Minibinder variants against the anaerobic benzoate catabolism transcriptional regulator

The target is the anaerobic benzoate catabolism transcriptional regulator from an unclassified Clostridium.

Target sequence: MVKLQNKKNNSNSKLGEFLNNKRILKGVSLKDVEHATGISASYINRLEKGNRMNPSMEYILRLCRYFEIPISTIIKFFPETSEENNCDNVNNLLINNQIFFANEKASDDVKVSLQRIFKILEENIVAKQPKSILYAQLIEEVDNLIDEVNKSA

Starting binder: SARARFRRRFLERYARTPDGRAWERNGTISDPTFRAILEALRKEQAAFEEEMRRRRRRGDDDDDDD

Predicted starting complex, target first:
């Protein structure tokens, strides 16, 4: 019976295609790779198809050694952020990263102030409040941001 | 996520070692050197998993579930 558990993992599809191309160029079967690396042919097949969500780093290194792939070549397949999230919402970008604001490293309080400003702007786009309400909300939060930046100095 | 950062930073750090640069030049490495890299990976992976377990025990339920 067909399993319904086969979920796409787009974060690994480029790595899988790269490894598949190396195997084809080397002219070897999945079974040949299994014999050389100790990684099951089934695991290698799922990896090549992009169906392994979190591939074993040890297995990746064994495959790189077998295919003579330098580590620098594969680093691009392991981004610090999820590669399927090259587009992320601004609040996550602020929280998850060290940023500079006004030529200073932003404190956590500065980041929170920026998040509040972006939230006001986003909500006004969706709900279309009168501009006087928008400006009052923004003025208050801009004042708060300036205070937080000056505290961080 | 924390796991993505761990994986990337391990690869970047190793690539800059003399052994990593030799692998770059030659396309392969010796068996003893490769075993040493795997051992380093196993130790660092274990430390990373322990730290993640500690964070969950402290009630940090919402951290990085990307």
């Amino acid at each position: 019976m067909v399993k319904l558990q086969n979920k796409k993992n787009n974060s690994n599809s480029k790595l899988g295609e790269f490894l598949n191309n190396k195997r084809i160029l080397k002219g070897v079967s999945l079974k040949d790779v299994e014999h050389a690396t100790g990684i099951s042919a089934s695991y290698i097949n799922r990896l090549e198809k992009g169906n392994r969500m979190n591939p074993s780093m040890e297995y990746i290194l064994r495959l790189c050694r077998y295919f003579e792939i330098p580590i620098s070549t594969i680093i691009k397949f392991f981004p610090e952020t999820s590669e399927e999230n090259n587009c992320d919402n601004v609040n996550n970008l602020l929280i998850n990263n060290q940023i500079f604001f006004a030529n200073e490293k932003a404190s956590d309080d500065v980041k929170v102030s920026l998040q509040r400003i972006f939230k006001i702007l986003e909500e006004n786009i969706v709900a279309k409040q009168p501009k006087s309400i928008l400006y009052a909300q923004l003025i208050e939060e801009v004042d708060n941001l300036i205070d937080e930046v000056n505290k961080s100095a | 996520s924390a796991r993505a950062r761990f994986r990337r930073r391990f690869l970047e750090r190793y690539a800059r070692t003399p052994d990593g640069r030799a692998w770059e030049r030659n396309g392969t490495i010796s068996d003893p050197t490769f075993r040493a890299i795997l051992e380093a990976l196993r130790k660092e992976q274990a430390a990373f998993e322990e730290e993640m377990r500690r964070r969950r025990r402290r009630g940090d339920d919402d951290d990085d579930d990307d």

Every structure and every effect on binding described here is a computed prediction, not a measurement.

Variant 1. Leu11Ile + Thr28Asp + Asp31Asn + Arg42Phe is predicted to weaken binding relative to the starting binder, which remains the incumbent. In binder helix 1, Ile11 keeps leucine's contacts with target Met57, Ile71, Ile75 and Phe78 and adds Ile74, although binder Ala15 loses target Ile71. In helix 3, Asn31 reduces a salt bridge with target Arg65 to a hydrogen bond, and Phe42 replaces a salt bridge with target Glu58 with simple packing. Losing both charge pairs may be the cost, but the four changes cannot be separated.

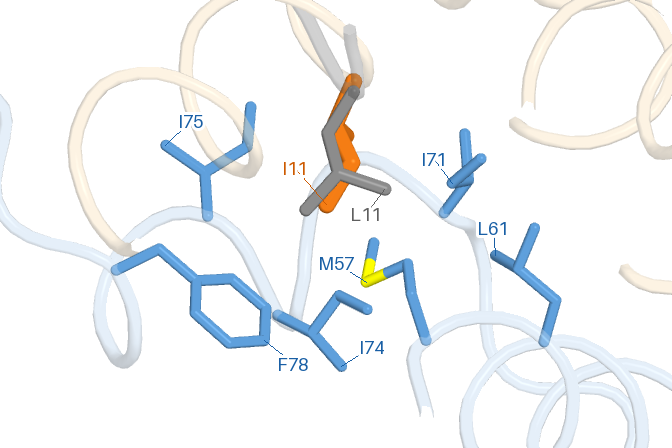
Leu11Ile beside target Met57, Ile71, Ile74, Ile75 and Phe78, with the old side chain gray, the new one orange and target residues blue. Each close-up shows one of several predicted models, with close polar atoms joined by dashes; some don't hold up in repeat predictions, and the text doesn't count them.

Variant 2. With Arg5Leu + Leu11Met, both in helix 1, predicted affinity is lower. Leu5 gives up arginine's contact with target Glu80. Met11 reaches target Ile74 but leaves Ile71 and Phe78, and binder Arg7 and Arg8 also stop packing against target Phe78. The more flexible methionine may seat the helix less firmly on this hydrophobic patch.

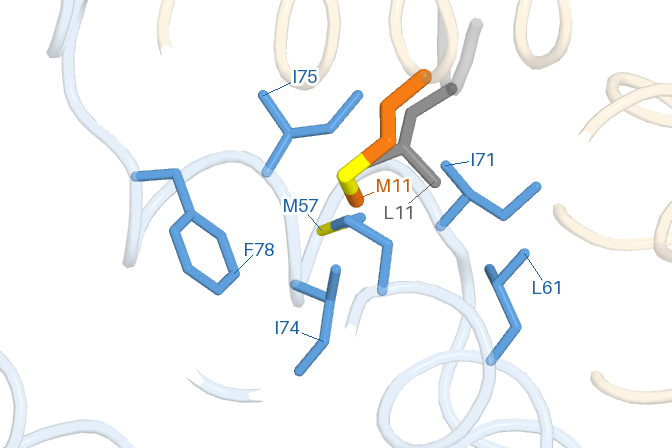
Leu11Met among target Met57, Ile71, Ile74, Ile75 and Phe78.

Variant 3. Arg7Tyr + Tyr14Phe + Glu24Asp + Gln45Glu is predicted to bind better and becomes the incumbent. In helix 2, Asp24 keeps glutamate's hydrogen bond to target Ser72 and adds bonds to the backbone of Ile71 and Ser72. These residues begin a target helix, where exposed backbone amides suit a carboxylate. Tyr7 loses arginine's hydrogen bond to target Asn54 but offers an aromatic ring to Met57 and Phe78. Phe14 stays on target Ile71, and Glu45 only grazes Met57. No single change can claim the gain.

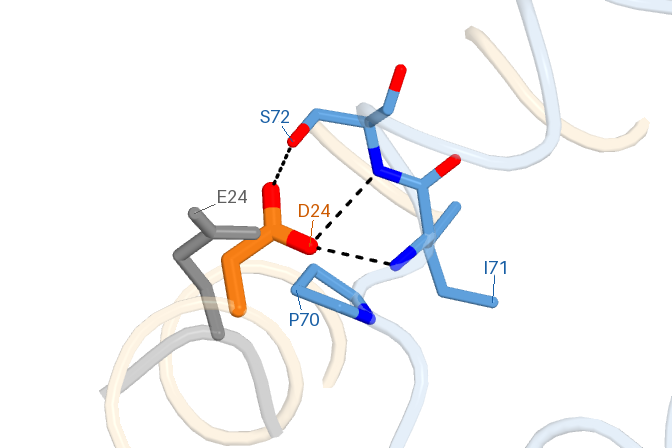
Glu24Asp next to target Pro70, Ile71 and Ser72.

Variant 4. Ala15Leu + Thr33Ala is expected to help, and both changes join the incumbent. Ala15 in helix 1 scarcely reaches the target, whereas Leu15 rests against target Ile71 and Ser72. Binder Leu11 regains target Ile71 and binder Ile29 packs against target Arg65, though binder Glu12 leaves target Ile75. Position 33 makes no lasting contact either way, so the added nonpolar bulk at 15 is the likelier cause.

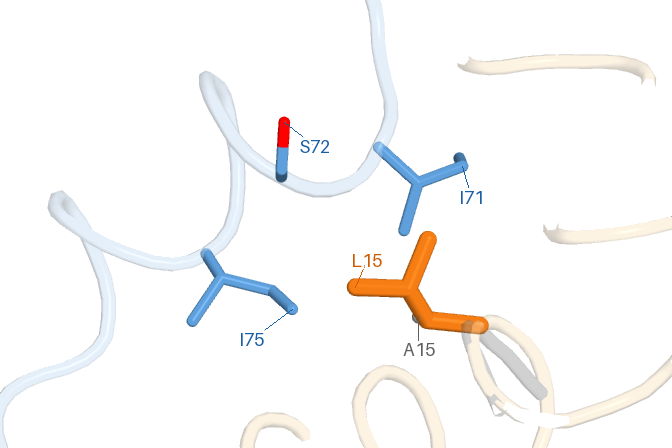
Ala15Leu near target Ile71, Ser72 and Ile75, with the old binder overlaid on the new pose.

Variant 5. Asp24Asn + Gly27Ile + Asp62Thr + Asp66Val is predicted to bind far worse. The binder adopts a different pose, in which Asn24 has none of aspartate's bonds to target Ile71 and Ser72. Loop position 27, formerly near target Glu68, now forms a backbone hydrogen bond with Met57, while the two new tail residues stay off the target. Removing the carboxylate, stiffening a glycine loop, or both could explain the move.

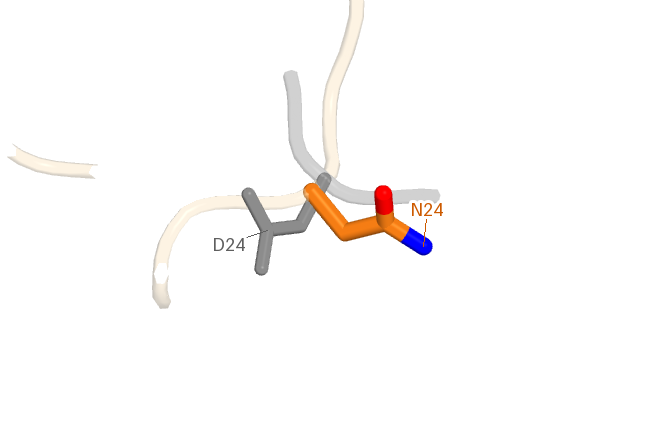
Asp24Asn, with the old binder overlaid on the new pose and no target residue close enough to draw.

Variant 6. Phe14Tyr + Asp24Glu + Ala33Thr + Ile37Leu leaves predicted affinity about the same, so the incumbent stays. Glu24 reproduces aspartate's hydrogen bonds to target Ile71 and Ser72, which suggests that the carboxylate matters more than side-chain length. Leu37 covers target Leu61 as isoleucine does. Tyr14 slips off target Ile71 without evident net cost, and Thr33 remains outside the interface.

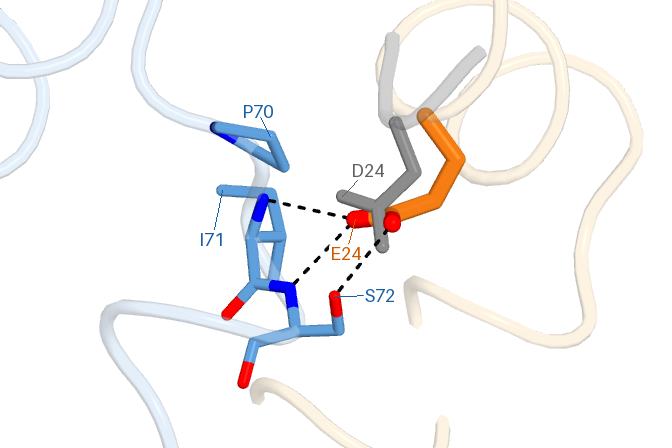
Asp24Glu beside target Pro70, Ile71 and Ser72.

Variant 7. Arg8Lys + Phe34Glu is expected to hurt. Lys8 in helix 1 keeps the hydrogen bond to the backbone of target Phe78, but loses the one to Ile75 and the contact with Glu80. In helix 3, Phe34 lies across target Leu61, Arg62 and Arg65, whereas Glu34 reaches only Arg65, forming a salt bridge. That charge pair may be poor compensation for the ring's broad packing.

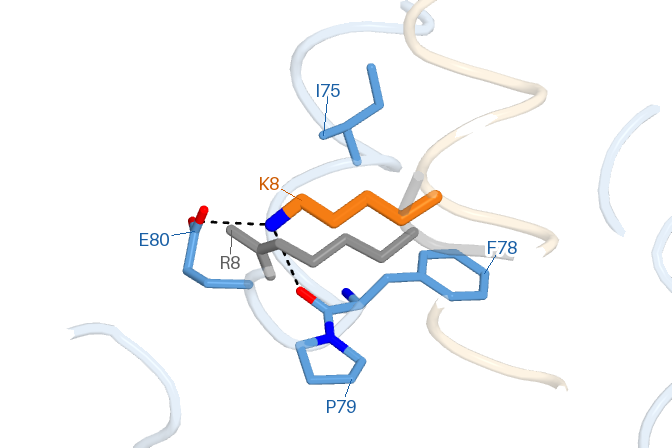
Arg8Lys with target Ile75, Phe78, Pro79 and Glu80.

Variant 8. For Phe14Tyr + Trp23Phe + Asp24Glu + Arg42Gln, predicted affinity is much lower. Tyr14 and Glu24 largely preserve their predecessors' contacts. Phe23 in helix 2 still meets target Arg65 and Ile71 but loses Cys64 and, lacking the indole NH, the hydrogen bond to the Ile69 backbone. Gln42 gives up the salt bridge with target Glu58. Since variant 6 tolerates the same changes at 14 and 24, suspicion falls on 23, 42 or the combination.

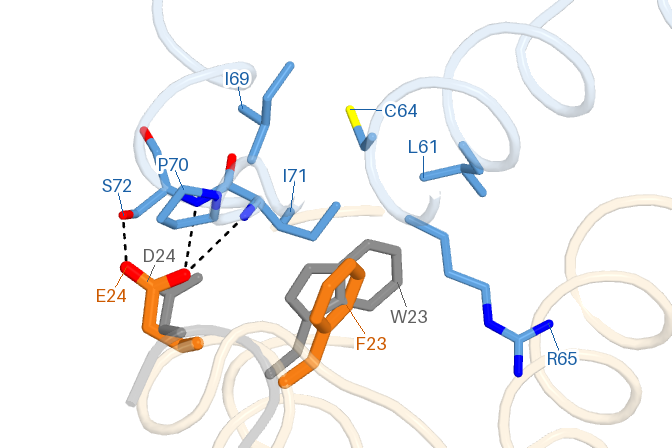
Asp24Glu and Trp23Phe with target Cys64, Arg65, Ile69, Pro70, Ile71 and Ser72.

Variant 9. Arg9Ser + Asp31Ser is predicted to bind about as well as the incumbent and is not kept. Position 9 has no stable partner before or after. Ser31 exchanges the salt bridge with target Arg65 for a hydrogen bond, so a negative charge here appears dispensable, perhaps because water weakens exposed charge pairs.

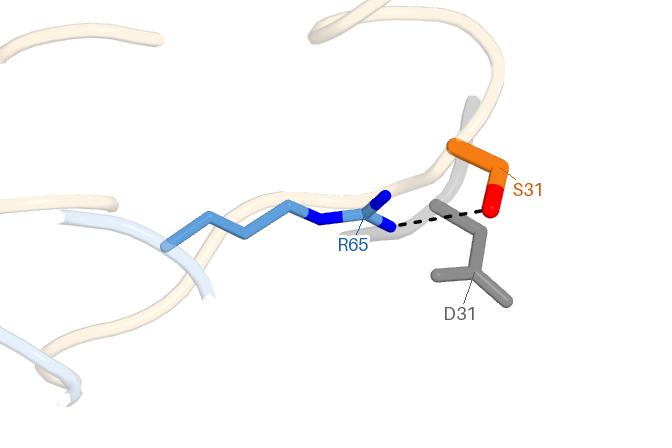
Asp31Ser next to target Arg65.

Variant 10. Arg8His + Arg58Tyr makes little difference to predicted affinity, and the incumbent stands. His8 still touches target Ile75 and Glu80 and bonds to the Phe78 backbone, although it lacks arginine's bond to Ile75 and its packing against Phe78 and Pro79. A shorter hydrogen-bond donor thus seems adequate. Binder position 58, far along helix 3, is clear of the target with either residue.

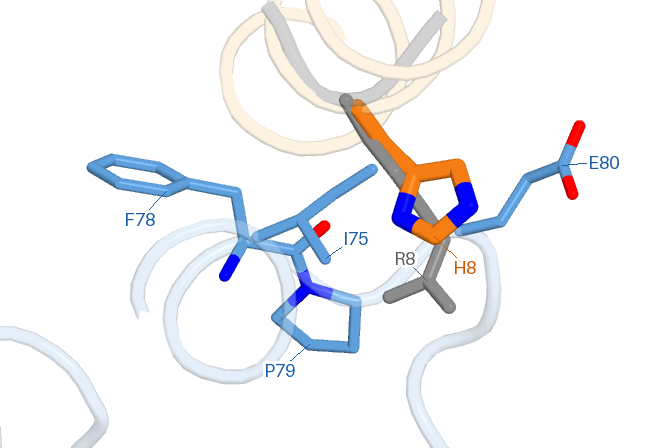
Arg8His beside target Ile75, Phe78, Pro79 and Glu80.

Variant 11. Arg3Thr + Asp24His is predicted to weaken binding. Thr3 in helix 1 drops arginine's contact with target Asn54. His24 retains a hydrogen bond to target Ser72 but loses the backbone bonds to Ile71 and Ser72, along with the surrounding packing. An imidazole probably caps the target helix less well than a carboxylate, though the change at 3 may contribute.

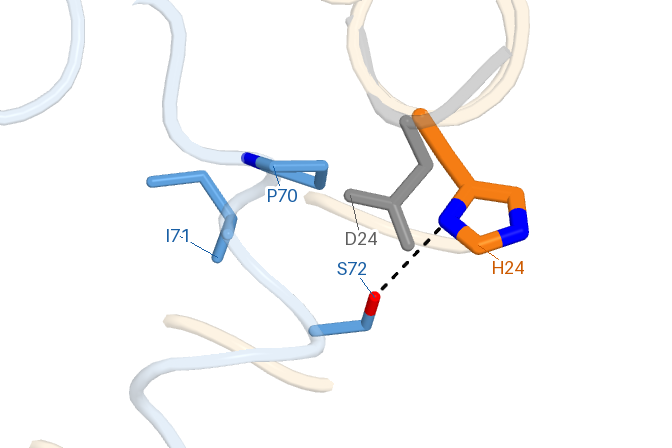
Asp24His near target Pro70, Ile71 and Ser72.

Variant 12. Arg8Asp + Ile37Ser + Glu45Phe + Asp65Ser is expected to hurt greatly. No reliable pose emerges, so only the old contacts can guide an explanation. Binder Arg8 donates hydrogen bonds to the backbone of target Ile75 and Phe78, which aspartate cannot do, and an acid there could repel target Glu80. Ser37 removes a nonpolar partner of target Leu61. Binder Glu45 and Asp65 have only marginal contacts to lose.

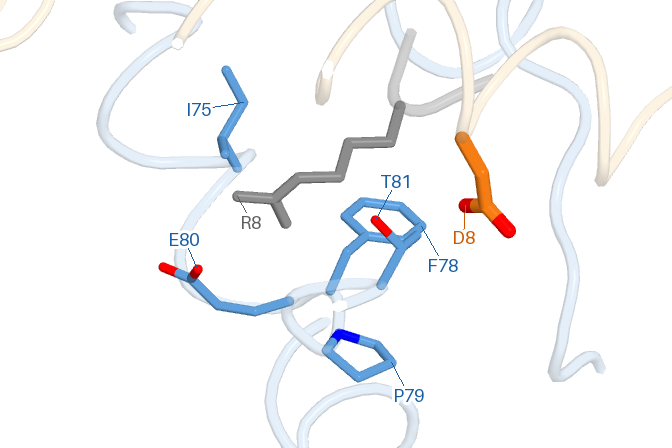
Arg8Asp with target Ile75, Phe78, Pro79, Glu80 and Thr81.

Variant 13. Gly27His + Thr28His + Asp31Gln + Leu41Lys is predicted to bind worse. In the binder loop, His27 picks up target Glu68 and Pro70 while His28 lets go of Glu68. Gln31 keeps only a hydrogen bond to target Arg65, an exchange tolerated in variant 9. Lys41 in helix 3 meets target Met57 and Glu58 just as leucine does. The contacts offer no clear explanation, although a charge beside target Met57 or the loss of the loop glycine could be costly.

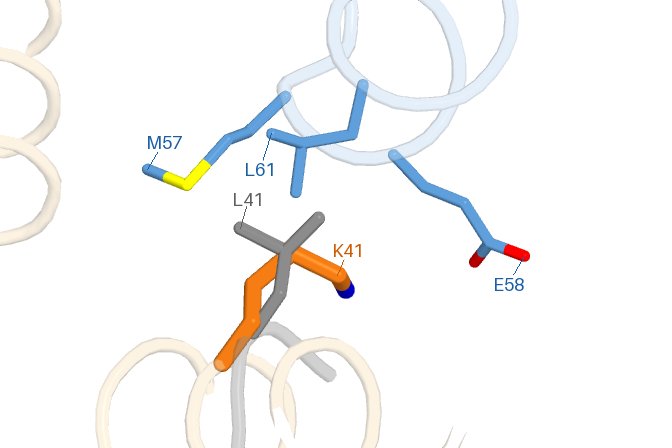
Leu41Lys near target Met57, Glu58 and Leu61, with the old binder overlaid on the new pose.

Variant 14. With Arg3Ala + Tyr7Phe + Trp23Phe + Asp24Glu, predicted affinity is essentially unchanged, and the incumbent stays. Ala3 leaves target Asn54, Glu24 holds the helix cap, and Phe23 again loses target Cys64 and Ile69. Phe7 keeps target Met57 and Phe78 and adds Ile60 and Leu61, which may offset those losses. Because the same changes at 23 and 24 are tolerated here, Arg42Gln becomes a stronger suspect in variant 8, though it is not isolated.

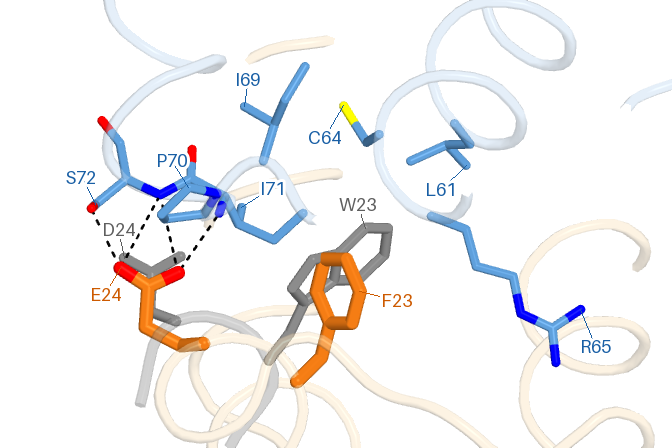
Trp23Phe and Asp24Glu among target Cys64, Arg65, Ile69, Pro70, Ile71 and Ser72.

Variant 15. Leu11Lys + Ser30Glu is predicted to weaken binding sharply. Lys11 keeps target Met57 and Ile75 but loses Ile71 and Phe78. The pose shifts, and binder Arg8 loses both hydrogen bonds to the target backbone. Loop position 30 only brushes target Arg65 before and after, so the likely cause is a charge placed in the hydrophobic patch.

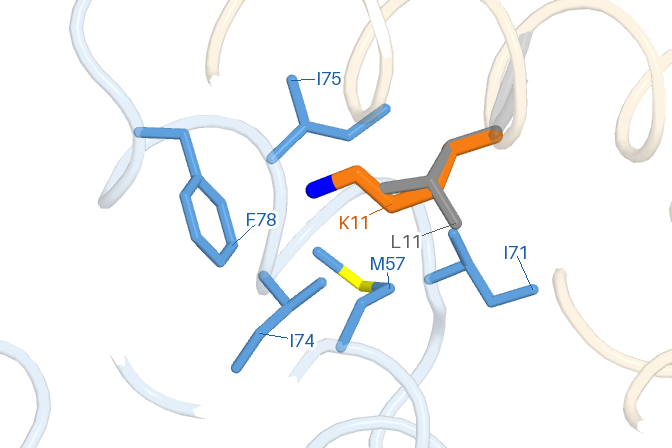
Leu11Lys with target Met57, Ile71, Ile75 and Phe78, the old binder overlaid on the new pose.

Variant 16. Trp23Ile + Phe34Glu gives a much lower predicted affinity. Ile23 only skims target Ile71, abandoning tryptophan's contacts with Cys64, Arg65 and Ile69. Glu34 again pairs with target Arg65 at the expense of Leu61 and Arg62. Removing both rings that flank target Arg65 probably strips away more packing than a salt bridge can repay.

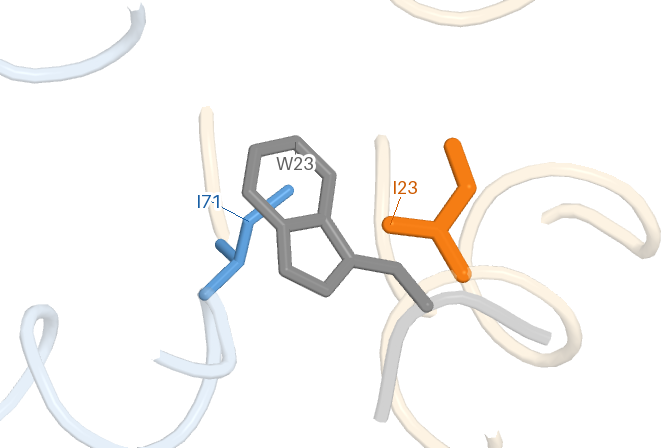
Trp23Ile near target Ile71, with the old binder overlaid on the new pose.

Variant 17. Tyr7Phe + Leu11Tyr + Asp62Tyr + Asp66Tyr is predicted to bind far worse. Phe7 keeps target Met57 and Phe78, while Tyr11 loses Ile71 but gains Leu61 and Ile74. The tail tyrosines make at most glancing contact. These contacts do not account for so large a drop. Tyrosine may be too bulky or polar for position 11, and an effect of the tail changes cannot be excluded.

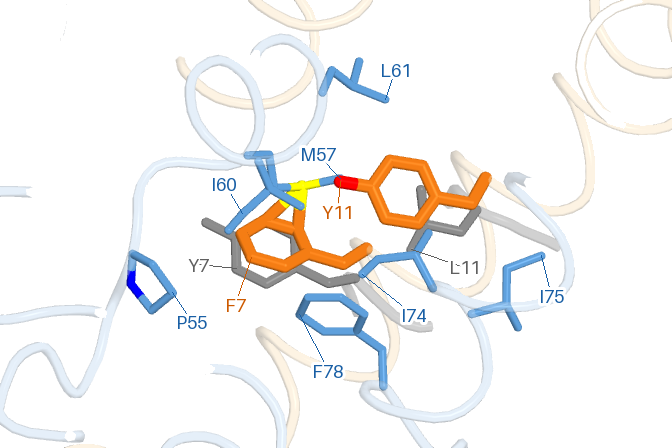
Leu11Tyr and Tyr7Phe among target Met57, Ile60, Leu61, Ile74, Ile75 and Phe78.

Variant 18. Arg8Ile + Arg9Asn + Leu11Ile + Leu38Lys is expected to hurt. Ile8 has no side-chain donor for the target backbone and touches only target Phe78. Ile11 retains only target Ile75, and Asn9 stays out of contact. In helix 3, Lys38 keeps target Glu58 but loses Leu61, and the salt bridge from binder Arg42 to target Glu58 disappears. The loss is plausibly shared between the two helices.

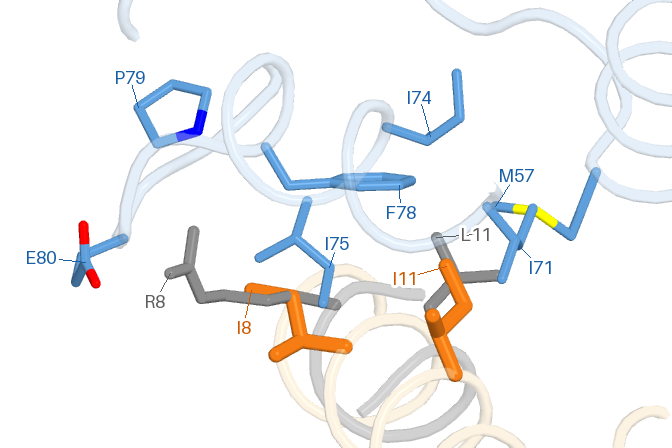
Leu11Ile and Arg8Ile with target Met57, Ile71, Ile75, Phe78, Pro79 and Glu80.

The best design overall is variant 4, which is predicted to bind better than the start and has a confidently modelled interface. It carries Arg7Tyr + Tyr14Phe + Ala15Leu + Glu24Asp + Thr33Ala + Gln45Glu.

Final binder: SARARFYRRFLERFLRTPDGRAWDRNGTISDPAFRAILEALRKEEAAFEEEMRRRRRRGDDDDDDD

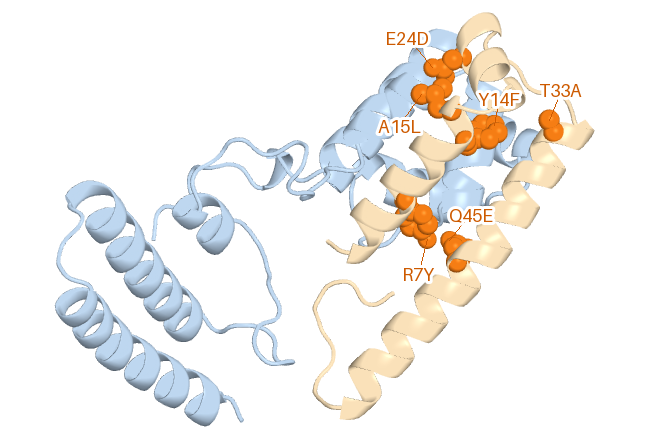
The final complex, with the target pale blue, the binder pale orange and side chains that differ from the start as orange spheres.

The predictions favor a binder that covers the hydrophobic patch of target Met57, Ile71, Ile75 and Phe78 from helix 1, with leucine at 11 and 15 and an aromatic ring at 7. Every variant replacing Leu11 fares worse, although each also carries other changes. Two polar anchors border this patch. Binder position 8 suits a donor to the target backbone at Phe78, with arginine and histidine comparable. Position 24 suits aspartate or glutamate, capping the target helix at Ile71 and Ser72.

Along the target helix from Met57 to Arg65, the predictions favor aromatic rings at binder positions 23 and 34, aliphatic side chains at 37, 38 and 41, and Arg42 paired with target Glu58. A neutral hydrogen-bonding residue can suffice at binder position 31. As far as these combined changes allow an inference, the things to avoid are a charge or a large ring at 11, an acidic or aliphatic residue at 8, loss of the carboxylate at 24 or the glycine at 27, and charged residues in place of the nonpolar face of helix 3.